# Side-chain replacements in a minibinder against phosphoserine phosphatase

The target is a bacterial phosphoserine phosphatase.

Target sequence: MSSRVILVSDDRSSLRSPGTLLWPDAAGMRGIHTGEWAAHIFEYAISFEGNMTQVRELAATNGVGVLHPHGTLATEPPGLIVCDVDSTVTRTEAIDLLAECAGKADEVREVTARAMAGELDFAESLRARVKCLEGLHIGAFEEARKATVVTPGAAELVASAHEIGAAVGLVSGGFTALVDPLAEQIGADFAASNELEIVDGHLTGRVVGDIVDRAAKATWLGRWALECGVDLERTIALGDGANDLDMFAIAGLPIAFCAKAVAVEAARNTIRCERIDAVRAVWAQ

Starting binder sequence: MEPKEKRVKVLIKMLDDDEPKEYEETATGFYNEDGKLLAVIPDFDDTDIDLDDEPFRVKLLGIL

Predicted structure:
């Protein structure tokens, strides 16, 4: 059974140093060069027998991502890729913007103080803060939408996944008013985030359905995998923080994307350049 | 290696425009295998505070 170790960078020259740890025992090596990022794929007849901790440490020092697919993904393409898109506007920032637009900033701040005093858990805190926005016209989302930045390579990722018959899902602790247009723009197959109830163009102050928190991200990955008929071992999860760790724990290949240390520690697989489509090195032919 | 999760008590500094405030909070702390605290998620939120990025925002008060 063959295996692969993949180095990824937006600076091609940076691949050389960590590559010296991989090249001597490789049965083959392939390159990908897109103009935006590059990858070197080292292939082994059975497995890489060297020190992966040393490889990851040297790669990190050089700003290089490391992908090391295991199990089914070592030799077969993924069937589902799920991305956490909490990258541009946090849930709190969106609520604060809306509260300012509605003149409710003091009320939201008071609820936040109660939550910090230990009176509310996360779901209670979120619902209480959203309640302060009752009556706000949906036009207030305009400023939050302008603040949303599409991750470079997102459309390219979706296109590449579709070429191999894989689905792409977006999961977020943010709001559907922000996430759903992004999903449509890049052609994603699924999206899950918190939905604010709207009646006659105004917020009712309620959140529809279940709260999308850290545990829910894993639940949605599992639901979409089932819907697609894809075993969890053939799923990829991309995220950047501790709130992605439940999703990482069930995915076939968890990947820390431009991520915080806790996500890197949990995932072990990394992309360190700001090109989410670099994940396609996993299924490159 | 999956980080170990422990219940912790922390002091969190809130970045207010004019007047920073500190709050004692219960949280989930994420530790690496060497025992270093990498991040916390306060109980009232689901967004982590990363100690490499924002080391002065959180002080560990104790493990619960």
């Amino acid at each position: 059974m063959s295996s692969r170790v993949i180095l990824v960078s937006d600076d091609r020259s940076s691949l050389r140093s960590p590559g010296t740890l991989l090249w001597p025992d490789a049965a083959g090596m392939r390159g990908i060069h897109t103009g935006e990022w590059a990858a070197h794929i080292f292939e082994y007849a059975i497995s890489f027998e060297g020190n992966m901790t040393q490889v990851r440490e040297l790669a990190a020092t050089n700003g290089v991502g490391v992908l090391h697919p295991h199990g089914t993904l070592a030799t077969e393409p993924p069937g589902l890729i799920v991305c956490d898109v909490d990258s541009t506007v946090t849930r709190t920032e969106a609520i604060d913007l809306l509260a300012e637009c509605a003149g409710k900033a003091d009320e939201v701040r008071e609820v936040t103080a109660r939550a910090m005093a230990g009176e509310l858990d996360f779901a209670e805190s979120l619902r209480a803060r959203v309640k302060c926005l009752e009556g706000l016209h949906i036009g207030a989302f305009e400023e939050a939408r302008k603040a949303t930045v599409v991750t470079p390579g997102a459309a390219e990722l979706v296109a590449s996944a579709h070429e191999i018959g894989a689905a792409v899902g977006l999961v977020s602790g943010g709001f559907t008013a922000l996430v759903d247009p992004l999903a449509e723009q890049i052609g994603a197959d699924f999206a899950a985030s918190n939905e604010l109830e709207i009646v006659d163009g105004h917020l009712t102050g309620r959140v529809v359905g279940d709260i999308v928190d850290r545990a829910a991200k894993a639940t949605w990955l599992g639901r979409w995998a089932l819907e697609c008929g894809v075993d969890l071992e053939r799923t990829i999860a991309l995220g950047d923080g501790a709130n992605d760790l439940d999703m990482f724990a069930i995915a076939g290949l968890p990947i820390a994307f431009c991520a915080k240390a806790v996500a890197v520690e949990a995932a072990r697989n990394t992309i360190r350049c700001e090109r989410i489509d670099a994940v396609r090195a996993v299924w490159a032919q | 290696m999956e980080p170990k999760e422990k219940r912790v008590k922390v002091l969190i500094k809130m970045l207010d425009d004019d007047e920073p405030k500190e709050y004692e909070e219960t949280a989930t702390g994420f530790y690496n295998e060497d025992g270093k605290l990498l991040a916390v998620i306060p109980d009232f939120d689901d967004t982590d505070i990363d100690l490499d990025d924002e080391p002065f925002r959180v002080k560990l008060l104790g493990i619960l």

All structures and binding effects here are computed predictions that would need confirming by experiment.

## Trial 1: Phe44

Isoleucine in place of the binder's Phe44 gives a predicted binder far looser than the starting design. The phenylalanine, in a loop, lies against target Ala115 and Met116, and the variant cannot be placed reliably. A smaller, branched side chain may cover this surface less well. The starting sequence remains the working design.

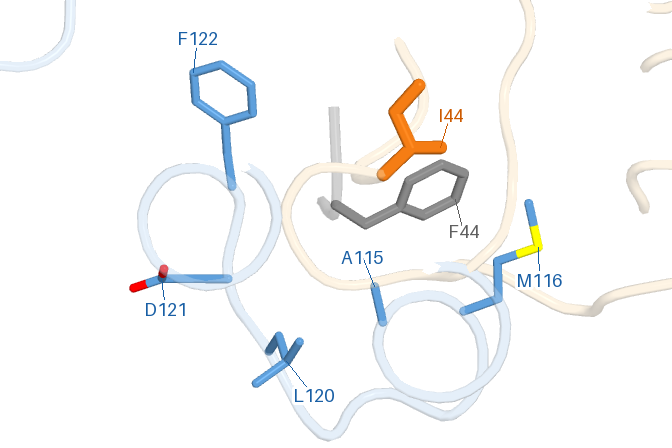
Isoleucine (orange) in place of Phe44 (gray), overlaid on the earlier pose, with target Ala115, Met116 and Phe122 in blue. Dashes in these pictures mark polar contacts in a single prediction; the text counts only contacts that most of the models share.

## Trial 2: Pro3

With isoleucine in place of the binder's Pro3, predicted affinity rises far above that of the working design. Proline at this loop position rests on target Leu245, Val262, Glu265 and Ala266. Isoleucine keeps all but Val262, and binder Asn32 loses contact with target Glu265. The contacts do not explain the gain, though a less constrained backbone might contribute. The replacement is carried forward.

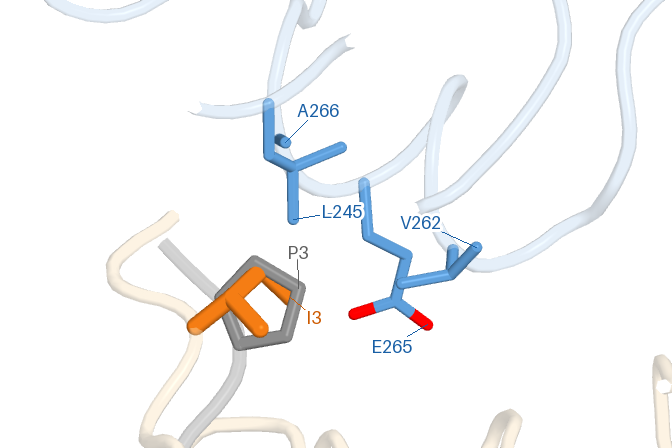
Isoleucine in place of Pro3, with target Leu245, Val262, Glu265 and Ala266.

## Trial 3: Met1 and Asp45

When the binder takes glutamate in place of Met1 and tryptophan in place of Asp45, predicted binding is greatly weakened. Both original loop residues only graze the target, Met1 at its Glu265, Ala266 and Arg268, and Asp45 at its Phe122. No dependable complex emerges. Charge repulsion near target Glu265 or the bulk of tryptophan could be responsible, and neither replacement is kept.

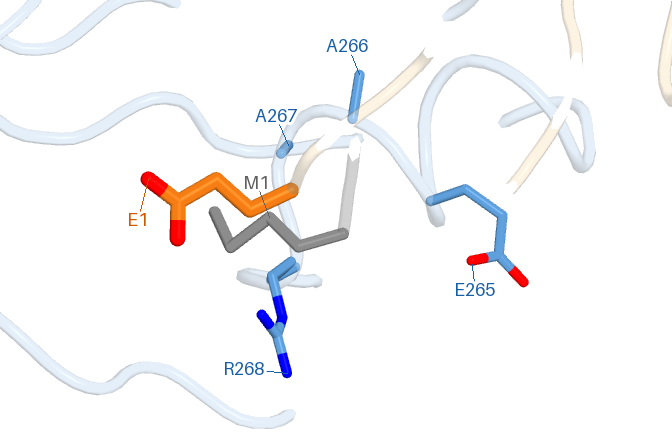
Glutamate in place of Met1, with target Glu265, Ala266 and Arg268.

## Trial 4: Leu38 and Asp43

Methionine in place of Leu38 and histidine in place of Asp43 yield a binder modelled as much looser than the working design. Leu38, on the third strand, sits against target Val262 and Glu265, while loop residue Asp43 shares a backbone hydrogen bond with target Phe122. The variant's placement is uncertain, and the effects of the two replacements cannot be separated. Both are dropped.

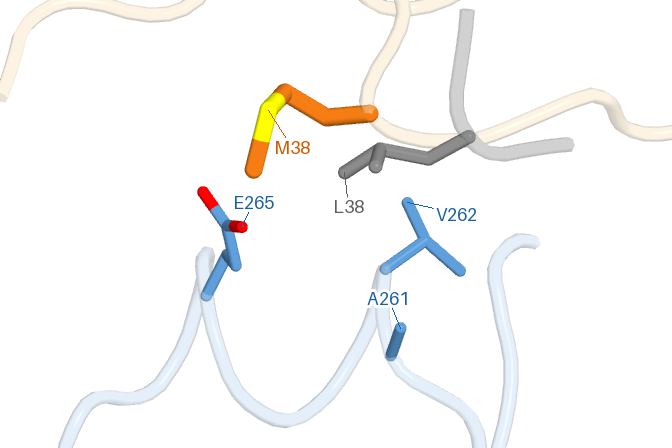
Methionine in place of Leu38, overlaid on the earlier pose, with target Val262 and Glu265.

## Trial 5: Glu25

With valine in place of the binder's Glu25, computed affinity sinks far below that of the working design. Glu25, on the second strand, lies against target Met116. Valine may be too short to do the same, although there is no trustworthy pose to check this against. Glutamate stays.

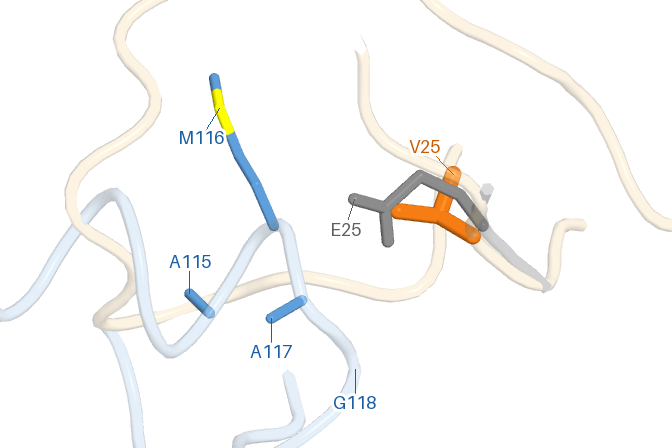
Valine in place of Glu25, overlaid on the earlier pose, with target Met116 and Ala117.

## Trial 6: Ile3 and Asp50

When leucine in place of Ile3 and glutamate in place of Asp50 enter the working design, predicted binding weakens sharply. In the binder's loops, Ile3 contacts target Leu245, Glu265 and Ala266, while Asp50 rests on target Lys260 and hydrogen-bonds to the Ala261 backbone. Both replacements preserve chemical character, yet the variant has no well-defined binding mode, suggesting that shape or length matters at one or both sites. Neither is retained.

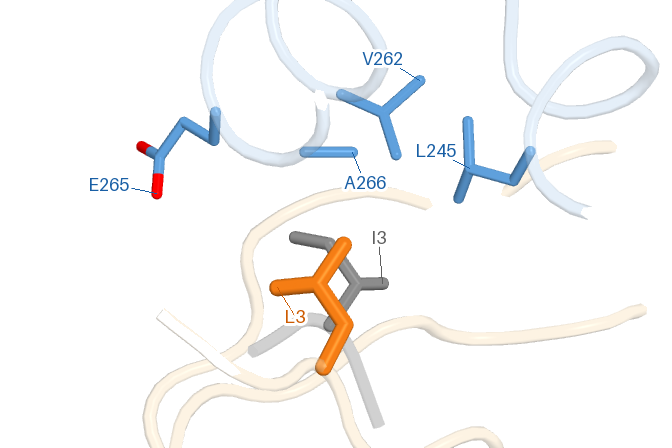
Leucine in place of Ile3, overlaid on the earlier pose, with target Leu245, Glu265 and Ala266.

## Trial 7: Glu2 and Ile41

Threonine in place of Glu2 and methionine in place of Ile41 give a binder predicted to be tighter than the working design. Loop residue Glu2 has no lasting contact, whereas threonine brushes target Glu265 and Arg268. On the third strand, isoleucine's packing against target Ala242 and Asn243 gives way to methionine's light contact with Arg214 and Ala242.

Elsewhere, binder Ile3 gains target Val262 and binder Asn32 regains target Glu265, while binder Phe30 and Leu38 lose target Arg214 and Val262, respectively. Binder Asp46 also comes near the like-charged target Asp86. Removing a negative charge near target Glu265 may help, but neither replacement can be credited alone. Both join the working design.

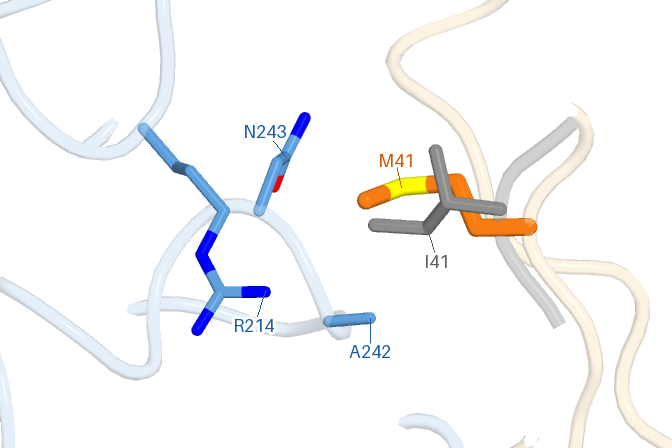
Methionine in place of Ile41, with target Arg214, Ala242 and Asn243.

## Trial 8: Glu25

With valine in place of Glu25, now in the updated working design, expected affinity falls steeply. Glutamate still lies against target Met116, and the valine variant again cannot be positioned with confidence. The changes at binder positions 2 and 41 apparently do not compensate, and Glu25 is retained.

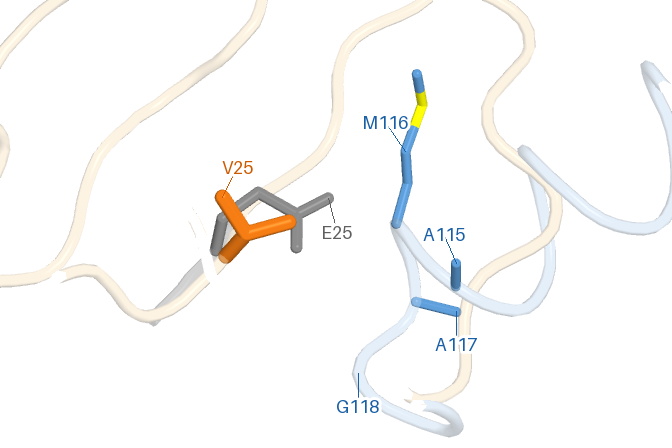
Valine in place of Glu25, overlaid on the earlier pose, with target Ala115 through Gly118.

## Trial 9: Ile3 and Met14

When the working design receives tyrosine in place of Ile3 and tryptophan in place of Met14, modelled binding is weakened. Tyrosine keeps target Leu245 and Ala266 but loses Val262 and Glu265, while binder Thr2 settles against target Glu265 and Arg268. On the first strand, tryptophan contacts target Met116 as methionine does. The tyrosine ring may fit its helical patch less well, though tryptophan could share the cost. The pair is set aside.

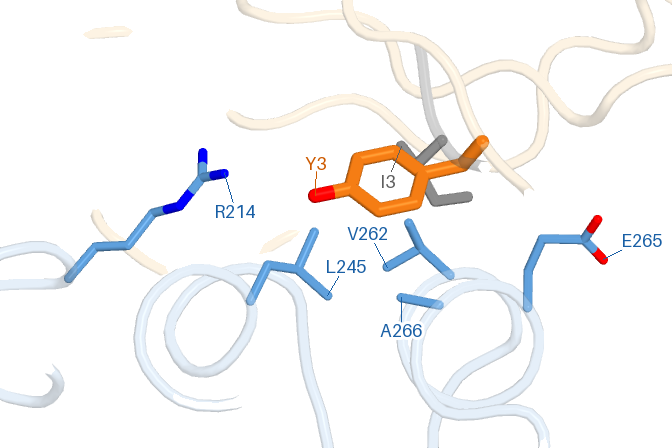
Tyrosine in place of Ile3, with target Leu245, Val262, Glu265 and Ala266.

## Trial 10: Thr2 and Glu33

Tryptophan in place of Thr2 and leucine in place of Glu33 produce a binder computed to be tighter than the working design. Where threonine only skims the surface, tryptophan lies across target Glu265, Ala266 and Arg268. Leucine, in a loop, makes no persistent contact, so Glu33's repulsion from target Glu265 disappears along with its salt bridge to target Arg268. Binder Phe44 trades packing on target Ala115 for a backbone hydrogen bond with target Leu120. Broader packing, reduced repulsion or both could explain the gain, and both replacements are adopted.

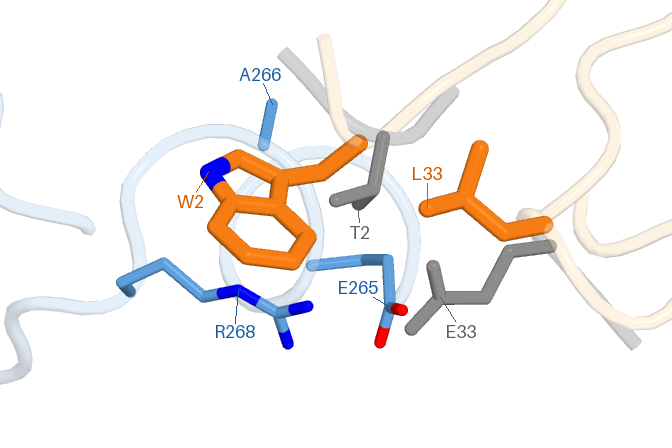
Tryptophan in place of Thr2 and leucine in place of Glu33, with target Glu265, Ala266 and Arg268.

## Trial 11: Phe30

With leucine in place of the binder's Phe30, predicted affinity drops far below that of the working design. This second-strand ring spans target Ala242, Leu245 and Val262, and without it no convincing complex is found. Leucine is also hydrophobic, so the ring's size or flatness probably matters. Phe30 stays.

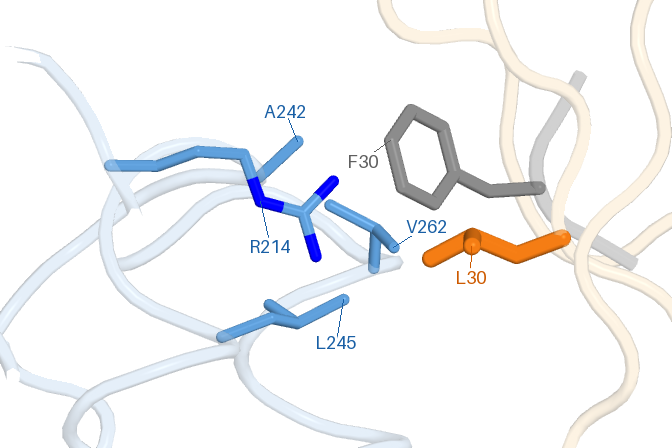
Leucine in place of Phe30, overlaid on the earlier pose, with target Ala242, Leu245 and Val262.

## Trial 12: Asp46

When tyrosine is introduced in place of the binder's Asp46, computed binding is greatly weakened. The loop aspartate rests on target Phe122 and hydrogen-bonds through its backbone to target Asn243, but lies near the acidic target Asp86. Tyrosine removes that repulsion, contacts target Phe122, Asp213, Lys217 and Asn243, and hydrogen-bonds to Lys217.

Binder Glu25, Leu38 and Phe44 also gain contacts, but the backbone bond to target Asn243 is lost, as is Phe44's to target Leu120. The large ring may distort the loop at a cost that outweighs the added contacts. Aspartate is kept.

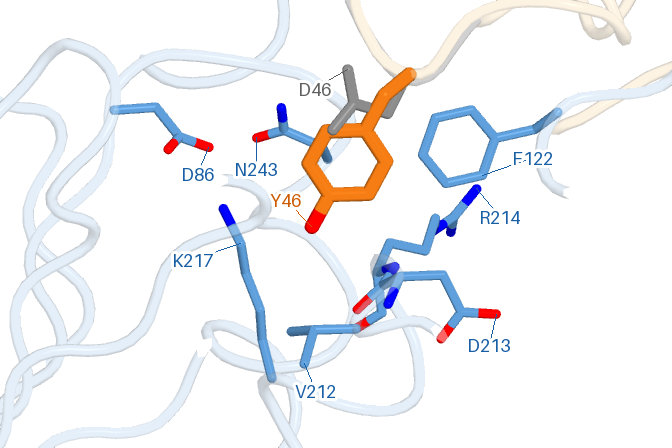
Tyrosine in place of Asp46, with target Asp86, Phe122, Asp213, Lys217 and Asn243.

## Trial 13: Asp50

Glycine in place of Asp50 gives a binder expected to be far looser than the working design. Glycine has no side chain to lie against target Lys260 or bond to the backbone of target Ala261, and the variant's position is unresolved. Added loop flexibility may compound the loss. The working design is unchanged.

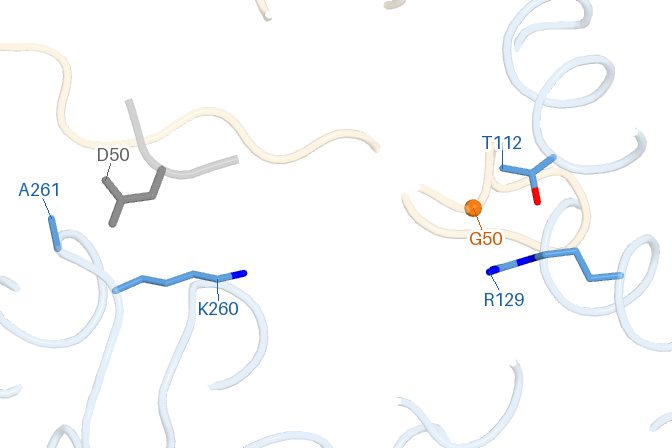
Glycine in place of Asp50, overlaid on the earlier pose, with target Lys260 and Ala261.

## Trial 14: Trp2 and Glu25

With serine in place of Trp2 and isoleucine in place of Glu25, the binder's modelled affinity sinks far below that of the working design. Serine is probably too small to cover target Glu265, Ala266 and Arg268 as tryptophan does. Isoleucine, branched like valine, may fit poorly against target Met116. Without a reliable pose, both explanations are tentative. Neither replacement is kept.

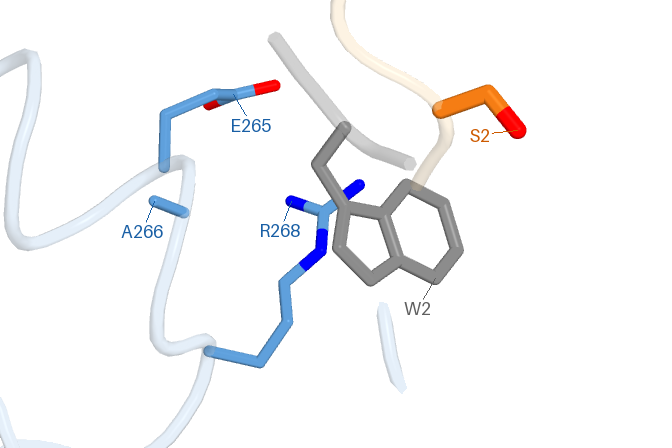
Serine in place of Trp2, overlaid on the earlier pose, with target Glu265, Ala266 and Arg268.

## Trial 15: Asn32 and Asp43

When histidine in place of Asn32 and lysine in place of Asp43 enter the working design, predicted binding weakens greatly. In the binder's loops, Asn32 contacts target Glu265 and Asp43 pairs with the backbone of target Phe122. The variant finds no credible placement. Lysine could in principle keep a backbone bond, so the contacts leave the cause open. Both replacements are discarded.

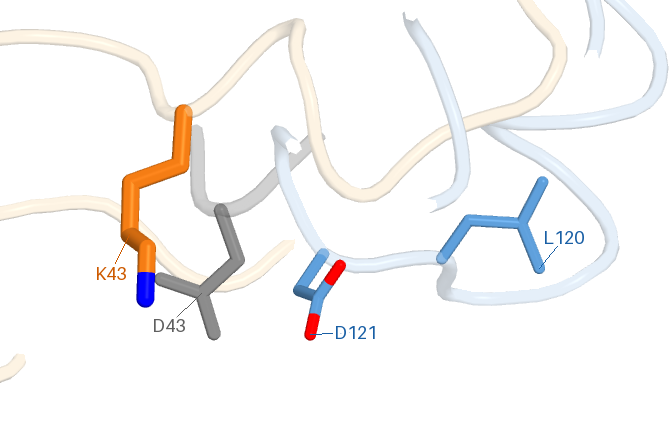
Lysine in place of Asp43, overlaid on the earlier pose, with target Leu120 and Asp121.

## Trial 16: Met41

Serine in place of Met41 results in a binder predicted to be much looser than the working design. Methionine rests on target Ala242, whereas serine holds no stable contact. Binder Leu38 and Phe44 regain target Val262 and Ala115, respectively, but Phe44 loses its backbone bond to target Leu120. A short polar side chain probably leaves this site underfilled. Methionine stays.

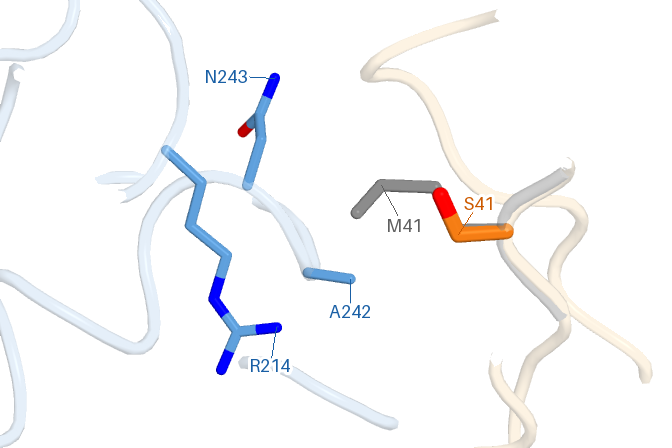
Serine in place of Met41, with target Arg214, Ala242 and Asn243.

## The best design and what the target favors

The best design comes from trial 10 and is predicted to bind far more tightly than the start, from which it differs by Trp2, Ile3, Leu33 and Met41.

Final binder sequence: MWIKEKRVKVLIKMLDDDEPKEYEETATGFYNLDGKLLAVMPDFDDTDIDLDDEPFRVKLLGIL

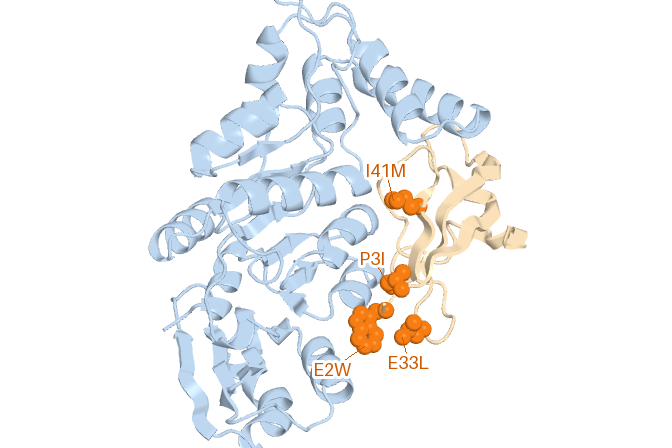
The whole final complex, with the target pale blue, the binder pale orange and side chains that differ from the start as orange spheres.

The predictions favor well-fitted hydrophobic cover of the target helices bearing Ala242, Leu245, Val262 and Ala266. On the binder, this means isoleucine at position 3, phenylalanine at 30 and a sizeable nonpolar side chain at 41. Tryptophan at 2 and uncharged leucine at 33 are favored as a pair near target Glu265.

Around target Met116, the predictions favor keeping the binder's aromatic Phe44 and long Glu25. They also favor its aspartate-rich loop, where Asp43 and Asp46 make backbone bonds to target Phe122 and Asn243, the unvaried Asp48 forms a salt bridge with target Lys260, and Asp50 bonds to target Ala261. They disfavor trading the binder's interface phenylalanines for smaller aliphatic groups, and likewise valine at 25, serine at 41, glycine at 50 and a bulky tyrosine at 46, even though that ring adds contacts.